# Designing a minibinder against a putative Mog1 protein

An arginine on a loop was the most distinctive residue of this site on a putative Mog1 protein from Sarcocystidae. Arginine offers both a charged tip and a long aliphatic stem, and this one shared the site with methionines, branched hydrophobic residues and glutamates.

Target sequence: MVRVPLFGGAMACQLPDTFKDVSTIRQVPDNQEVFMDMSSERSVVIEIVEYQENVSDGDASRFFFCDLAKENGATDAQLSSSFIWKDEPRIPISERHVVIVAKGVQQLRQDGTKRVPVEMAIIRVPGHNAEILISLYGEPSDGEPDASKVDAEDSVVFEQLIGAFVITDYSLFV

Starting 67-residue binder: MKIKRRVVKSEEDFKEFLKEIIESGDPPDEIVDEDGEPLMSPEDFLRFLLFNDEGKKVAKELLKRAQ

In silico complex, binder last:
Amino acid sequence: MVRVPLFGGAMACQLPDTFKDVSTIRQVPDNQEVFMDMSSERSVVIEIVEYQENVSDGDASRFFFCDLAKENGATDAQLSSSFIWKDEPRIPISERHVVIVAKGVQQLRQDGTKRVPVEMAIIRVPGHNAEILISLYGEPSDGEPDASKVDAEDSVVFEQLIGAFVITDYSLFV
Amino acid sequence: MKIKRRVVKSEEDFKEFLKEIIESGDPPDEIVDEDGEPLMSPEDFLRFLLFNDEGKKVAKELLKRAQ
Repeated sequence: MVRVPLFGGAMACQLPDTFKDVSTIRQVPDNQEVFMDMSSERSVVIEIVEYQENVSDGDASRFFFCDLAKENGATDAQLSSSFIWKDEPRIPISERHVVIVAKGVQQLRQDGTKRVPVEMAIIRVPGHNAEILISLYGEPSDGEPDASKVDAEDSVVFEQLIGAFVITDYSLFV
Repeated sequence: MKIKRRVVKSEEDFKEFLKEIIESGDPPDEIVDEDGEPLMSPEDFLRFLLFNDEGKKVAKELLKRAQ
């Protein structure tokens, strides 16, 4: 795991050193950071969007997981679990954020035979009118994953990625 | 932002296009047909690079060269 600067250094996370920045080979949207693992079929997308004030924390996992599926052009999506991973109510309202986790699968492959595991963190920063969406796309499989077949390495990478995530410059937000 | 477009006429032309971008290191933003109608938006092409087996191979080859 290495420290990875995001959005010009205003944020940072950690990824295995085998993940490479796709922006080095093509333009990505200014609100996104995109990484591909050179040693596996995994990828990570980090996106900043406007805060969705009409979406409660309790509904956020369904809302953003389904919205991601639509943006990905997924032909099917199934949310398997969600929970609040981190809540910091003790900090000032302008810097308060909630980390919500959504886990499931999306049908992202053109042949329709393999499903892609998706682990998503929704970092809600209402004081700065922002949501930071962090998605880890795992190894495609021929069937629907279940809890007994969840790839433990994917979960470790995801937890380390979001556990190390930090915002160091809030002036990034408009 | 300036959108770079590539016209693709067939599946054979698409395969040749993939070879071209590996050799040049300069992929387009979107793919259109001969009439200018979208075949792949910038987002579609990014999803192709991330999730399609051929697209991943192209992306990884380009990433190796960018190092």

All structures and effects on binding here were computed, not measured.

Initially, binder helix 2 lay against target R26, V34, M36, L108 and Y137, while helix 3 covered target I25, M36 and M38 and reached E41. Each round made substitutions in the template, meaning the best binder so far.

## Round 1: F45->W

As a result of F45->W, predicted affinity was neither gained nor lost. Both rings only grazed target R26 from helix 2. New polar contacts elsewhere, including a salt bridge from binder D44 to target R109, brought no clear benefit, and the template stayed.

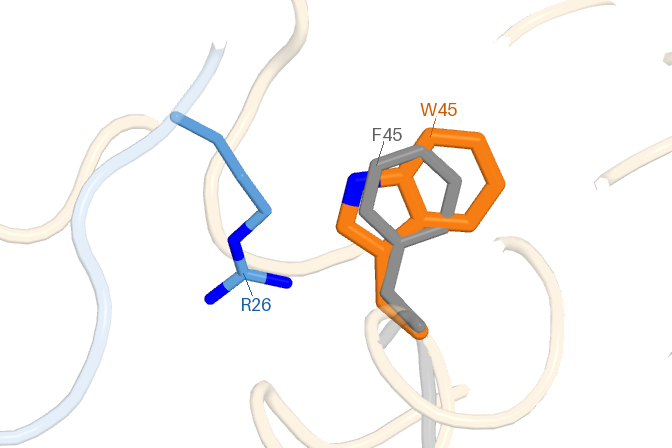
F45->W beside target R26, with the old side chain gray, the new one orange and target residues blue. Dashes in these pictures mark polar contacts in a single prediction; only those that persist from model to model count as bonds in the text.

## Round 2: L46->V, L50->P, F51->E

Following L46->V, L50->P and F51->E, the binder was predicted to bind far less tightly and was dropped. These helix 2 residues had covered target R26, V34, M36, L108 and Y137. The variant could not be placed reliably, but proline may have disrupted the helix, and glutamate probably suited the hydrophobic surface poorly.

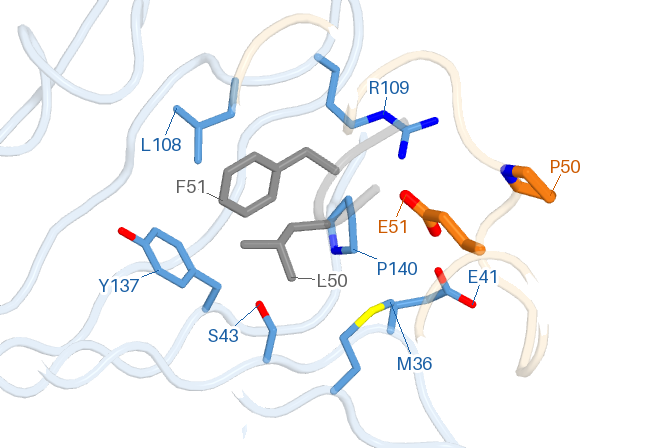
F51->E and L50->P laid onto the earlier pose, near target M36, L108 and Y137.

## Round 3: F51->T, L63->N, A66->S

Predicted affinity for the F51->T, L63->N, A66->S variant fell sharply, so the template stayed. Binder F51 had rested on target L108 and Y137, and binder L63 on target K20, I25, M36 and M38, while binder A66 was peripheral. No trustworthy pose emerged, though polar replacements plausibly weakened both patches.

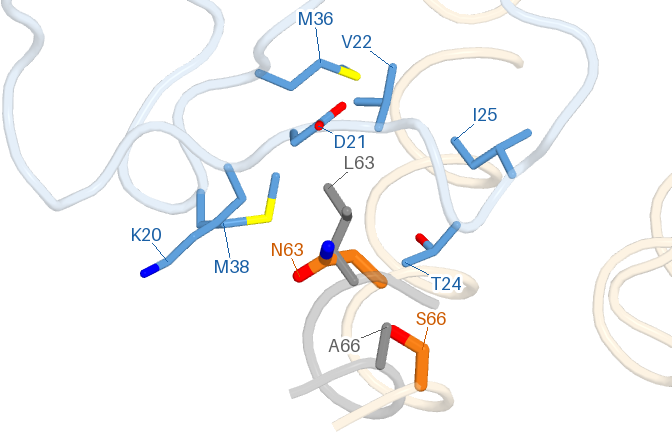
L63->N and A66->S near target K20, T24, I25, M36 and M38.

## Round 4: Q67->S

With Q67->S in place, the binder was expected to bind as before. The terminal glutamine had only brushed target K20, and serine made no lasting contact, so there was apparently little to lose. The template kept Q67.

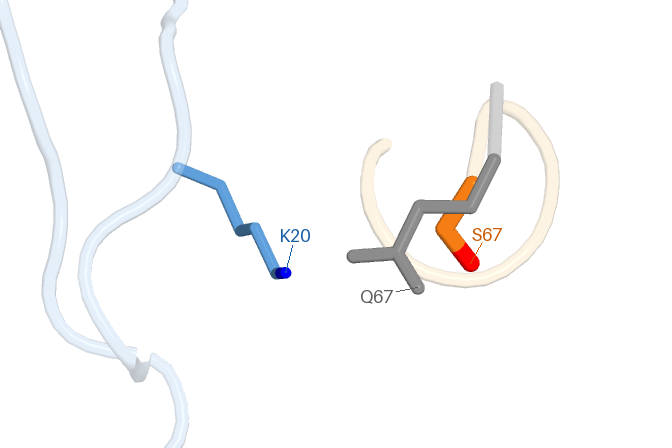
Q67->S beside target K20.

## Round 5: K64->E

The binder with K64->E was a comparable predicted hit, and the template stayed. The helix 3 lysine had leaned on target M38, which glutamate hardly reached, suggesting that this contact was dispensable.

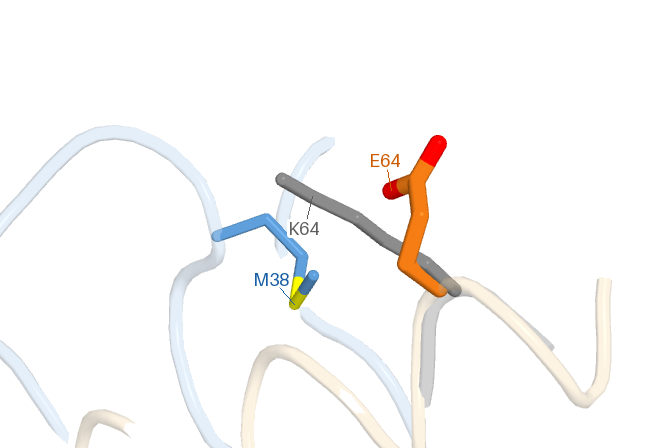
K64->E beside target M38.

## Round 6: P27->V

The P27->V variant was predicted to be a far better binder and became the template. The loop proline had only skimmed target I25 and R26, whereas valine settled against R26, which binder L46 no longer packed against. The binder also gained hydrogen bonds to target Q27, from D29 and the backbone of K2. Replacing the rigid proline may have let the loop fit against the arginine's stem.

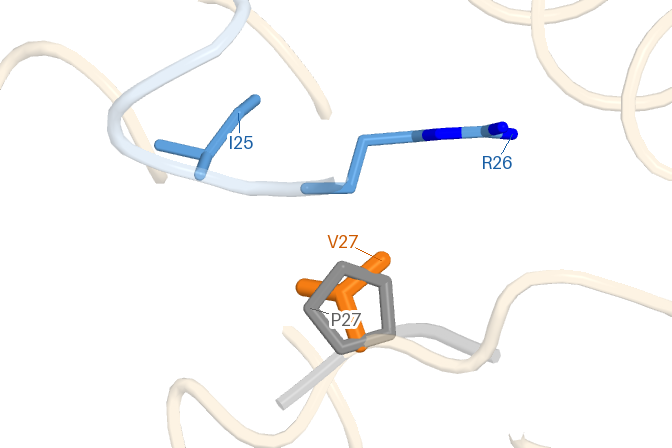
P27->V near target I25 and R26.

## Round 7: V32->I

As a result of V32->I, modelled affinity was essentially unchanged. Neither side chain on binder strand 2 engaged the target consistently, so the extra carbon presumably had nothing to add. The template kept valine.

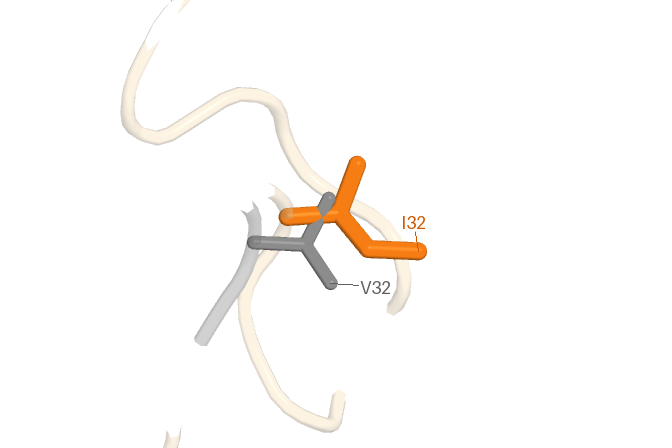
V32->I, with no target residue close enough to draw.

## Round 8: F51->S

Following F51->S, the binder was predicted to bind much less tightly, and F51 was retained. Serine scarcely reached target L108 and R109, giving up the ring's packing against L108 and Y137. Binder L50 also left target M36, and the hydrogen bonds to target Q27 disappeared. This lone substitution suggested that the ring helped seat the whole interface.

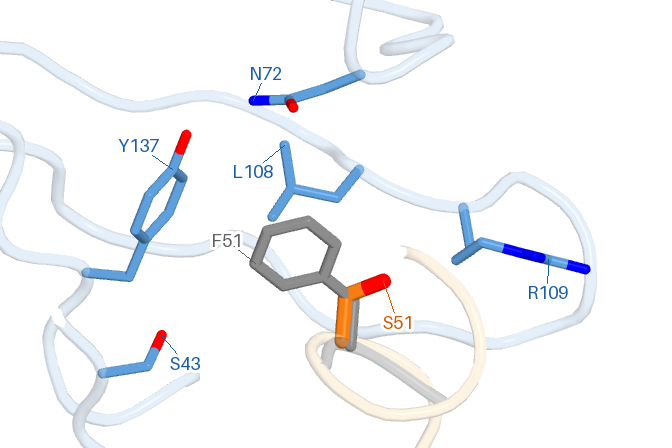
F51->S near target L108, R109 and Y137.

## Round 9: R47->Q

Predicted affinity for the R47->Q variant stayed about the same, so the template was unchanged. Like arginine, glutamine on helix 2 lay against target N72 and hydrogen-bonded to the backbone of target E71, so the charge seemed unnecessary. A new salt bridge from binder D44 to target R109 made no evident difference.

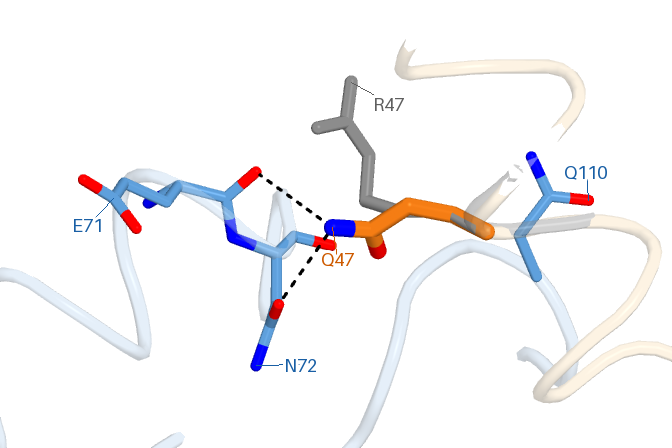
R47->Q near target E71, N72 and Q110.

## Round 10: D29->E

Once D29->E was introduced, the binder was expected to bind more loosely, and aspartate was kept. Glutamate lost the loop's hydrogen bond to target Q27 and only grazed R26 and Q27. Binder K2 lost its backbone bond to target Q27 too. With charge unchanged, the extra length was the likely problem.

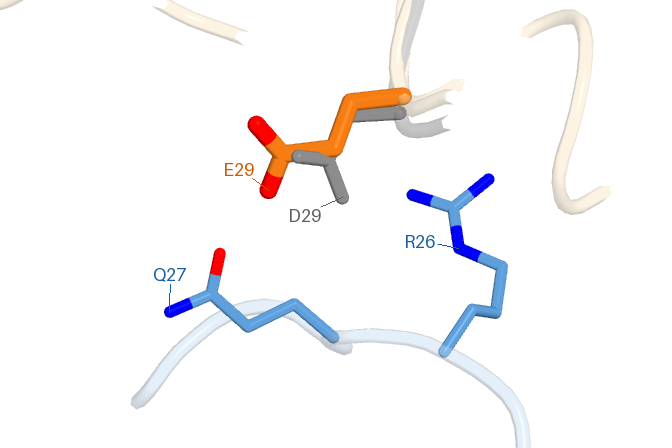
D29->E near target R26 and Q27.

## Round 11: K2->E, R5->K, G25->K

The binder with K2->E, R5->K and G25->K was a stronger predicted hit and became the template. Binder E2 kept the backbone hydrogen bond to target Q27, while positions 5 (strand 1) and 25 (a loop) still made no stable contact. Binder D29 gained a salt bridge with target R26, which may explain the improvement, although no single substitution could be credited.

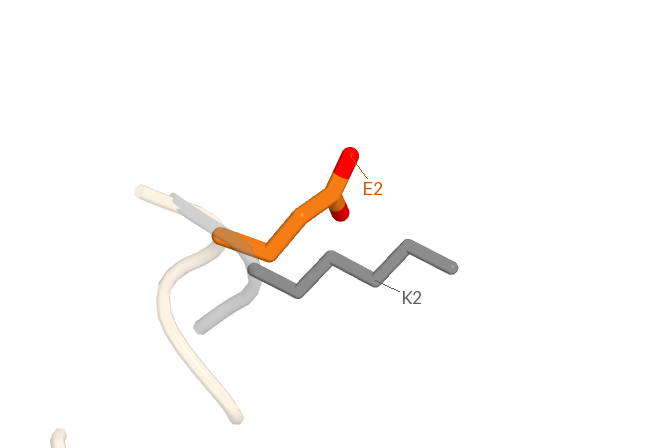
K2->E, with no target residue close enough to draw.

## Round 12: L46->R, L49->V, L63->K

The L46->R, L49->V, L63->K variant was predicted to be a far worse binder and was discarded. Binder L46 had loosely bordered target V22 and V34, L49 had rested on target R26, and L63 had bridged target I25, M36 and M38. Burying positive charges there could have been costly, but the pose was too uncertain to tell.

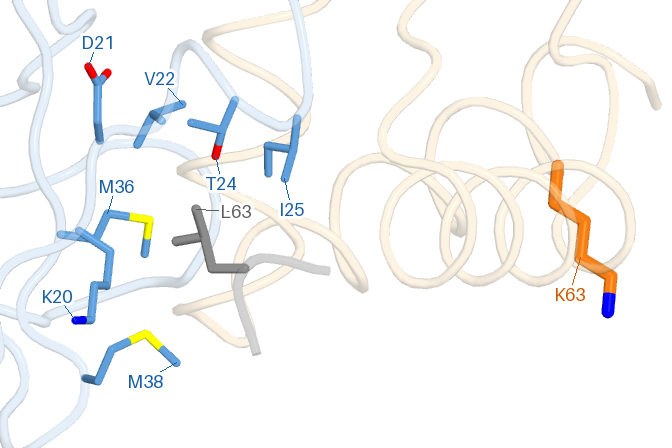
L63->K laid onto the earlier pose, near target K20, I25, M36 and M38.

## Round 13: R47->L, L63->A, A66->I

As a result of R47->L, L63->A and A66->I, much predicted affinity was lost, and the template stayed. Binder R47 had met target N72, and binder A66 had brushed target T24 and I25. Alanine may have left a gap where binder L63 covered the methionines, or isoleucine may have crowded the edge. No reliable pose was available to check.

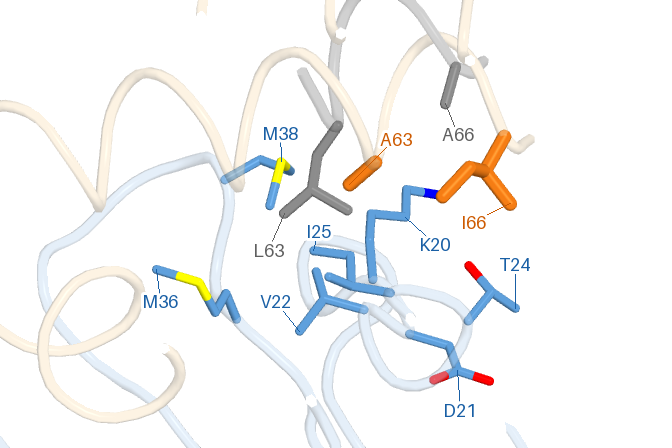
L63->A and A66->I near target T24, I25, M36 and M38.

## Round 14: A59->R, K60->R, A66->L

Following A59->R, K60->R and A66->L in helix 3, predicted binding was far weaker, and the variant was dropped. Binder A59 and K60 had sat against target M36, with the lysine also bonding to target E41 and the S40 backbone. The new pose was unreliable, but bulky replacements for the alanines might have pushed the helix away.

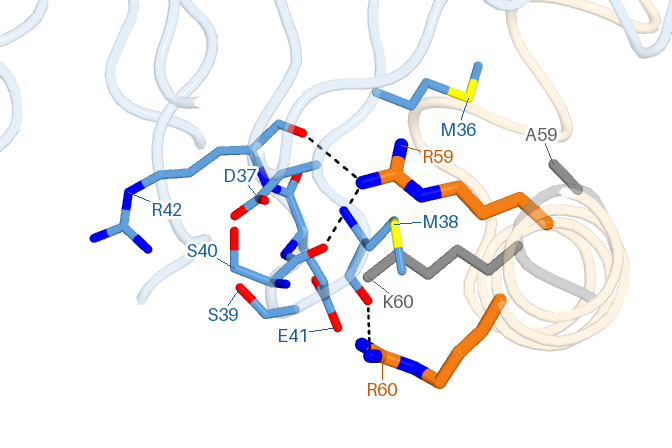
A59->R and K60->R near target M36, M38, S40 and E41.

## Round 15: R47->E, F51->H, K56->R

Predicted affinity for the R47->E, F51->H, K56->R variant went down, so the template stayed. Binder H51 still met target L108 and Y137, binder R56 kept target M36 and E41, and binder E47 added a salt bridge to target R109. However, binder E2 and D29 lost their polar links to the target's R26 and Q27 loop, which perhaps outweighed that addition.

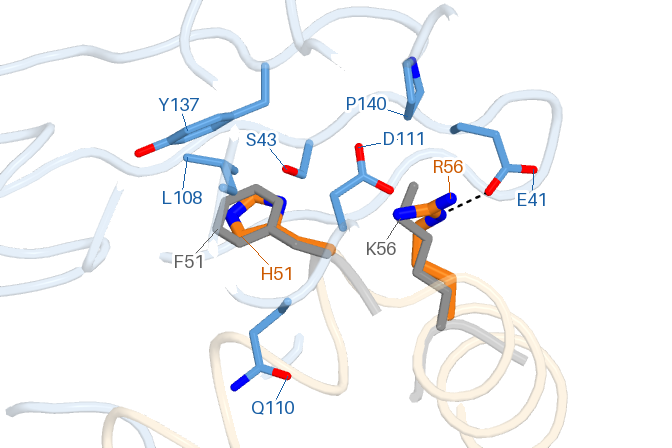
F51->H and K56->R near target E41, L108 and Y137.

## Round 16: F45->I, L46->A, A59->Q

With F45->I, L46->A and A59->Q in place, the binder was expected to bind far more loosely and was set aside. The pose shifted: binder I45 made no steady contact, A46 and Q59 merely brushed target I25, and binder E2 and D29 lost their polar links. Glutamine may not have fitted where alanine met target M36, though the smaller helix 2 residues could also have contributed.

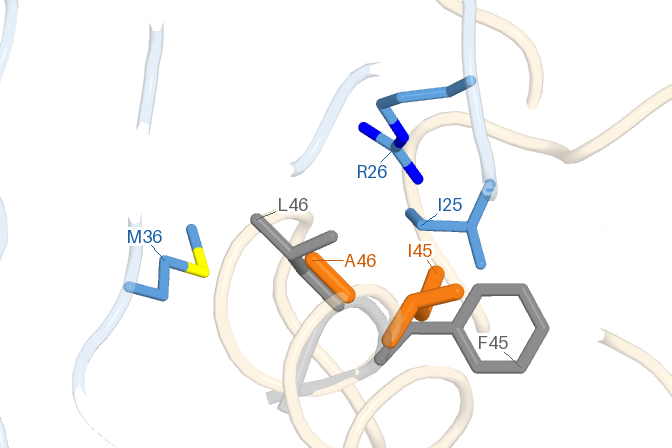
L46->A and F45->I near target I25, R26 and M36, with the old binder laid onto the new pose.

## Round 17: E2->A, L50->W, K64->V

The binder with E2->A, L50->W and K64->V was a far weaker predicted hit and was not kept. Tryptophan held target V34 but traded M36 for V45, while binder position 64 remained peripheral. Binder A2, D29 and L49 lost contacts with target R26 or Q27, possibly because the large indole repositioned helix 2.

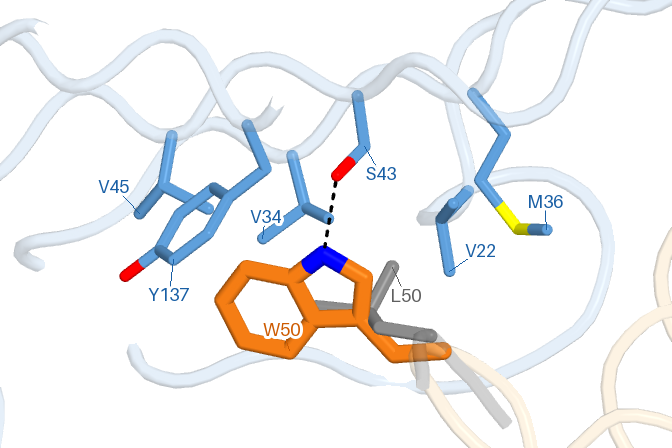
L50->W near target V34, M36 and V45.

## Round 18: R65->K

The R65->K variant was predicted to be about as good a binder as the template, which stayed. Neither helix 3 side chain engaged the target steadily. Elsewhere, binder K64 gained packing against target M38 while binder Q67 lost it against target K20.

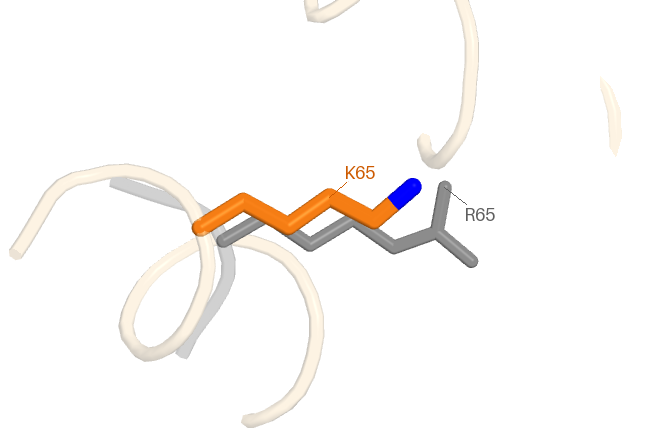
R65->K, with no target residue close enough to draw.

## What the predictions favored

The best design came from round 11. It carried K2->E, R5->K, G25->K and P27->V, and was predicted to bind far better than the start.

Final sequence: MEIKKRVVKSEEDFKEFLKEIIESKDVPDEIVDEDGEPLMSPEDFLRFLLFNDEGKKVAKELLKRAQ

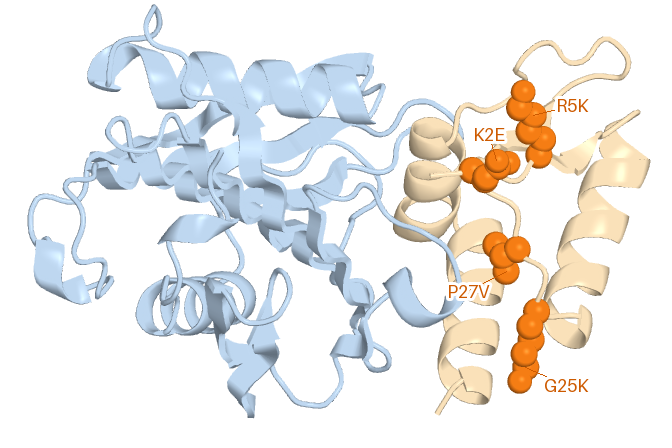
The final complex, with the target pale blue, the binder pale orange and side chains that differ from the start as orange spheres.

The predictions favored a binder that gripped the target's R26 and Q27 loop. On the binder, that meant valine at 27 and leucine at 49 against the arginine, a short aspartate at 29, and backbone hydrogen bonds from positions 2 and 42. They also favored phenylalanine at binder position 51, against target L108 and Y137.

Binder L50, a small A59, L62 and L63 covered the target's hydrophobic I25, V34, M36 and M38 surface, while binder K56 and K60 paired with target E41. Support for these choices was less direct, coming only from contacts and combined substitutions. Binder positions 32, 45, 47, 64, 65 and 67 each tolerated the single substitution tried.

The clearest things to avoid were a small polar residue at binder position 51 and a longer acid at 29. More tentatively, the predictions disfavored proline or tryptophan at 50, bulk at 59, and small, polar or charged residues at 63.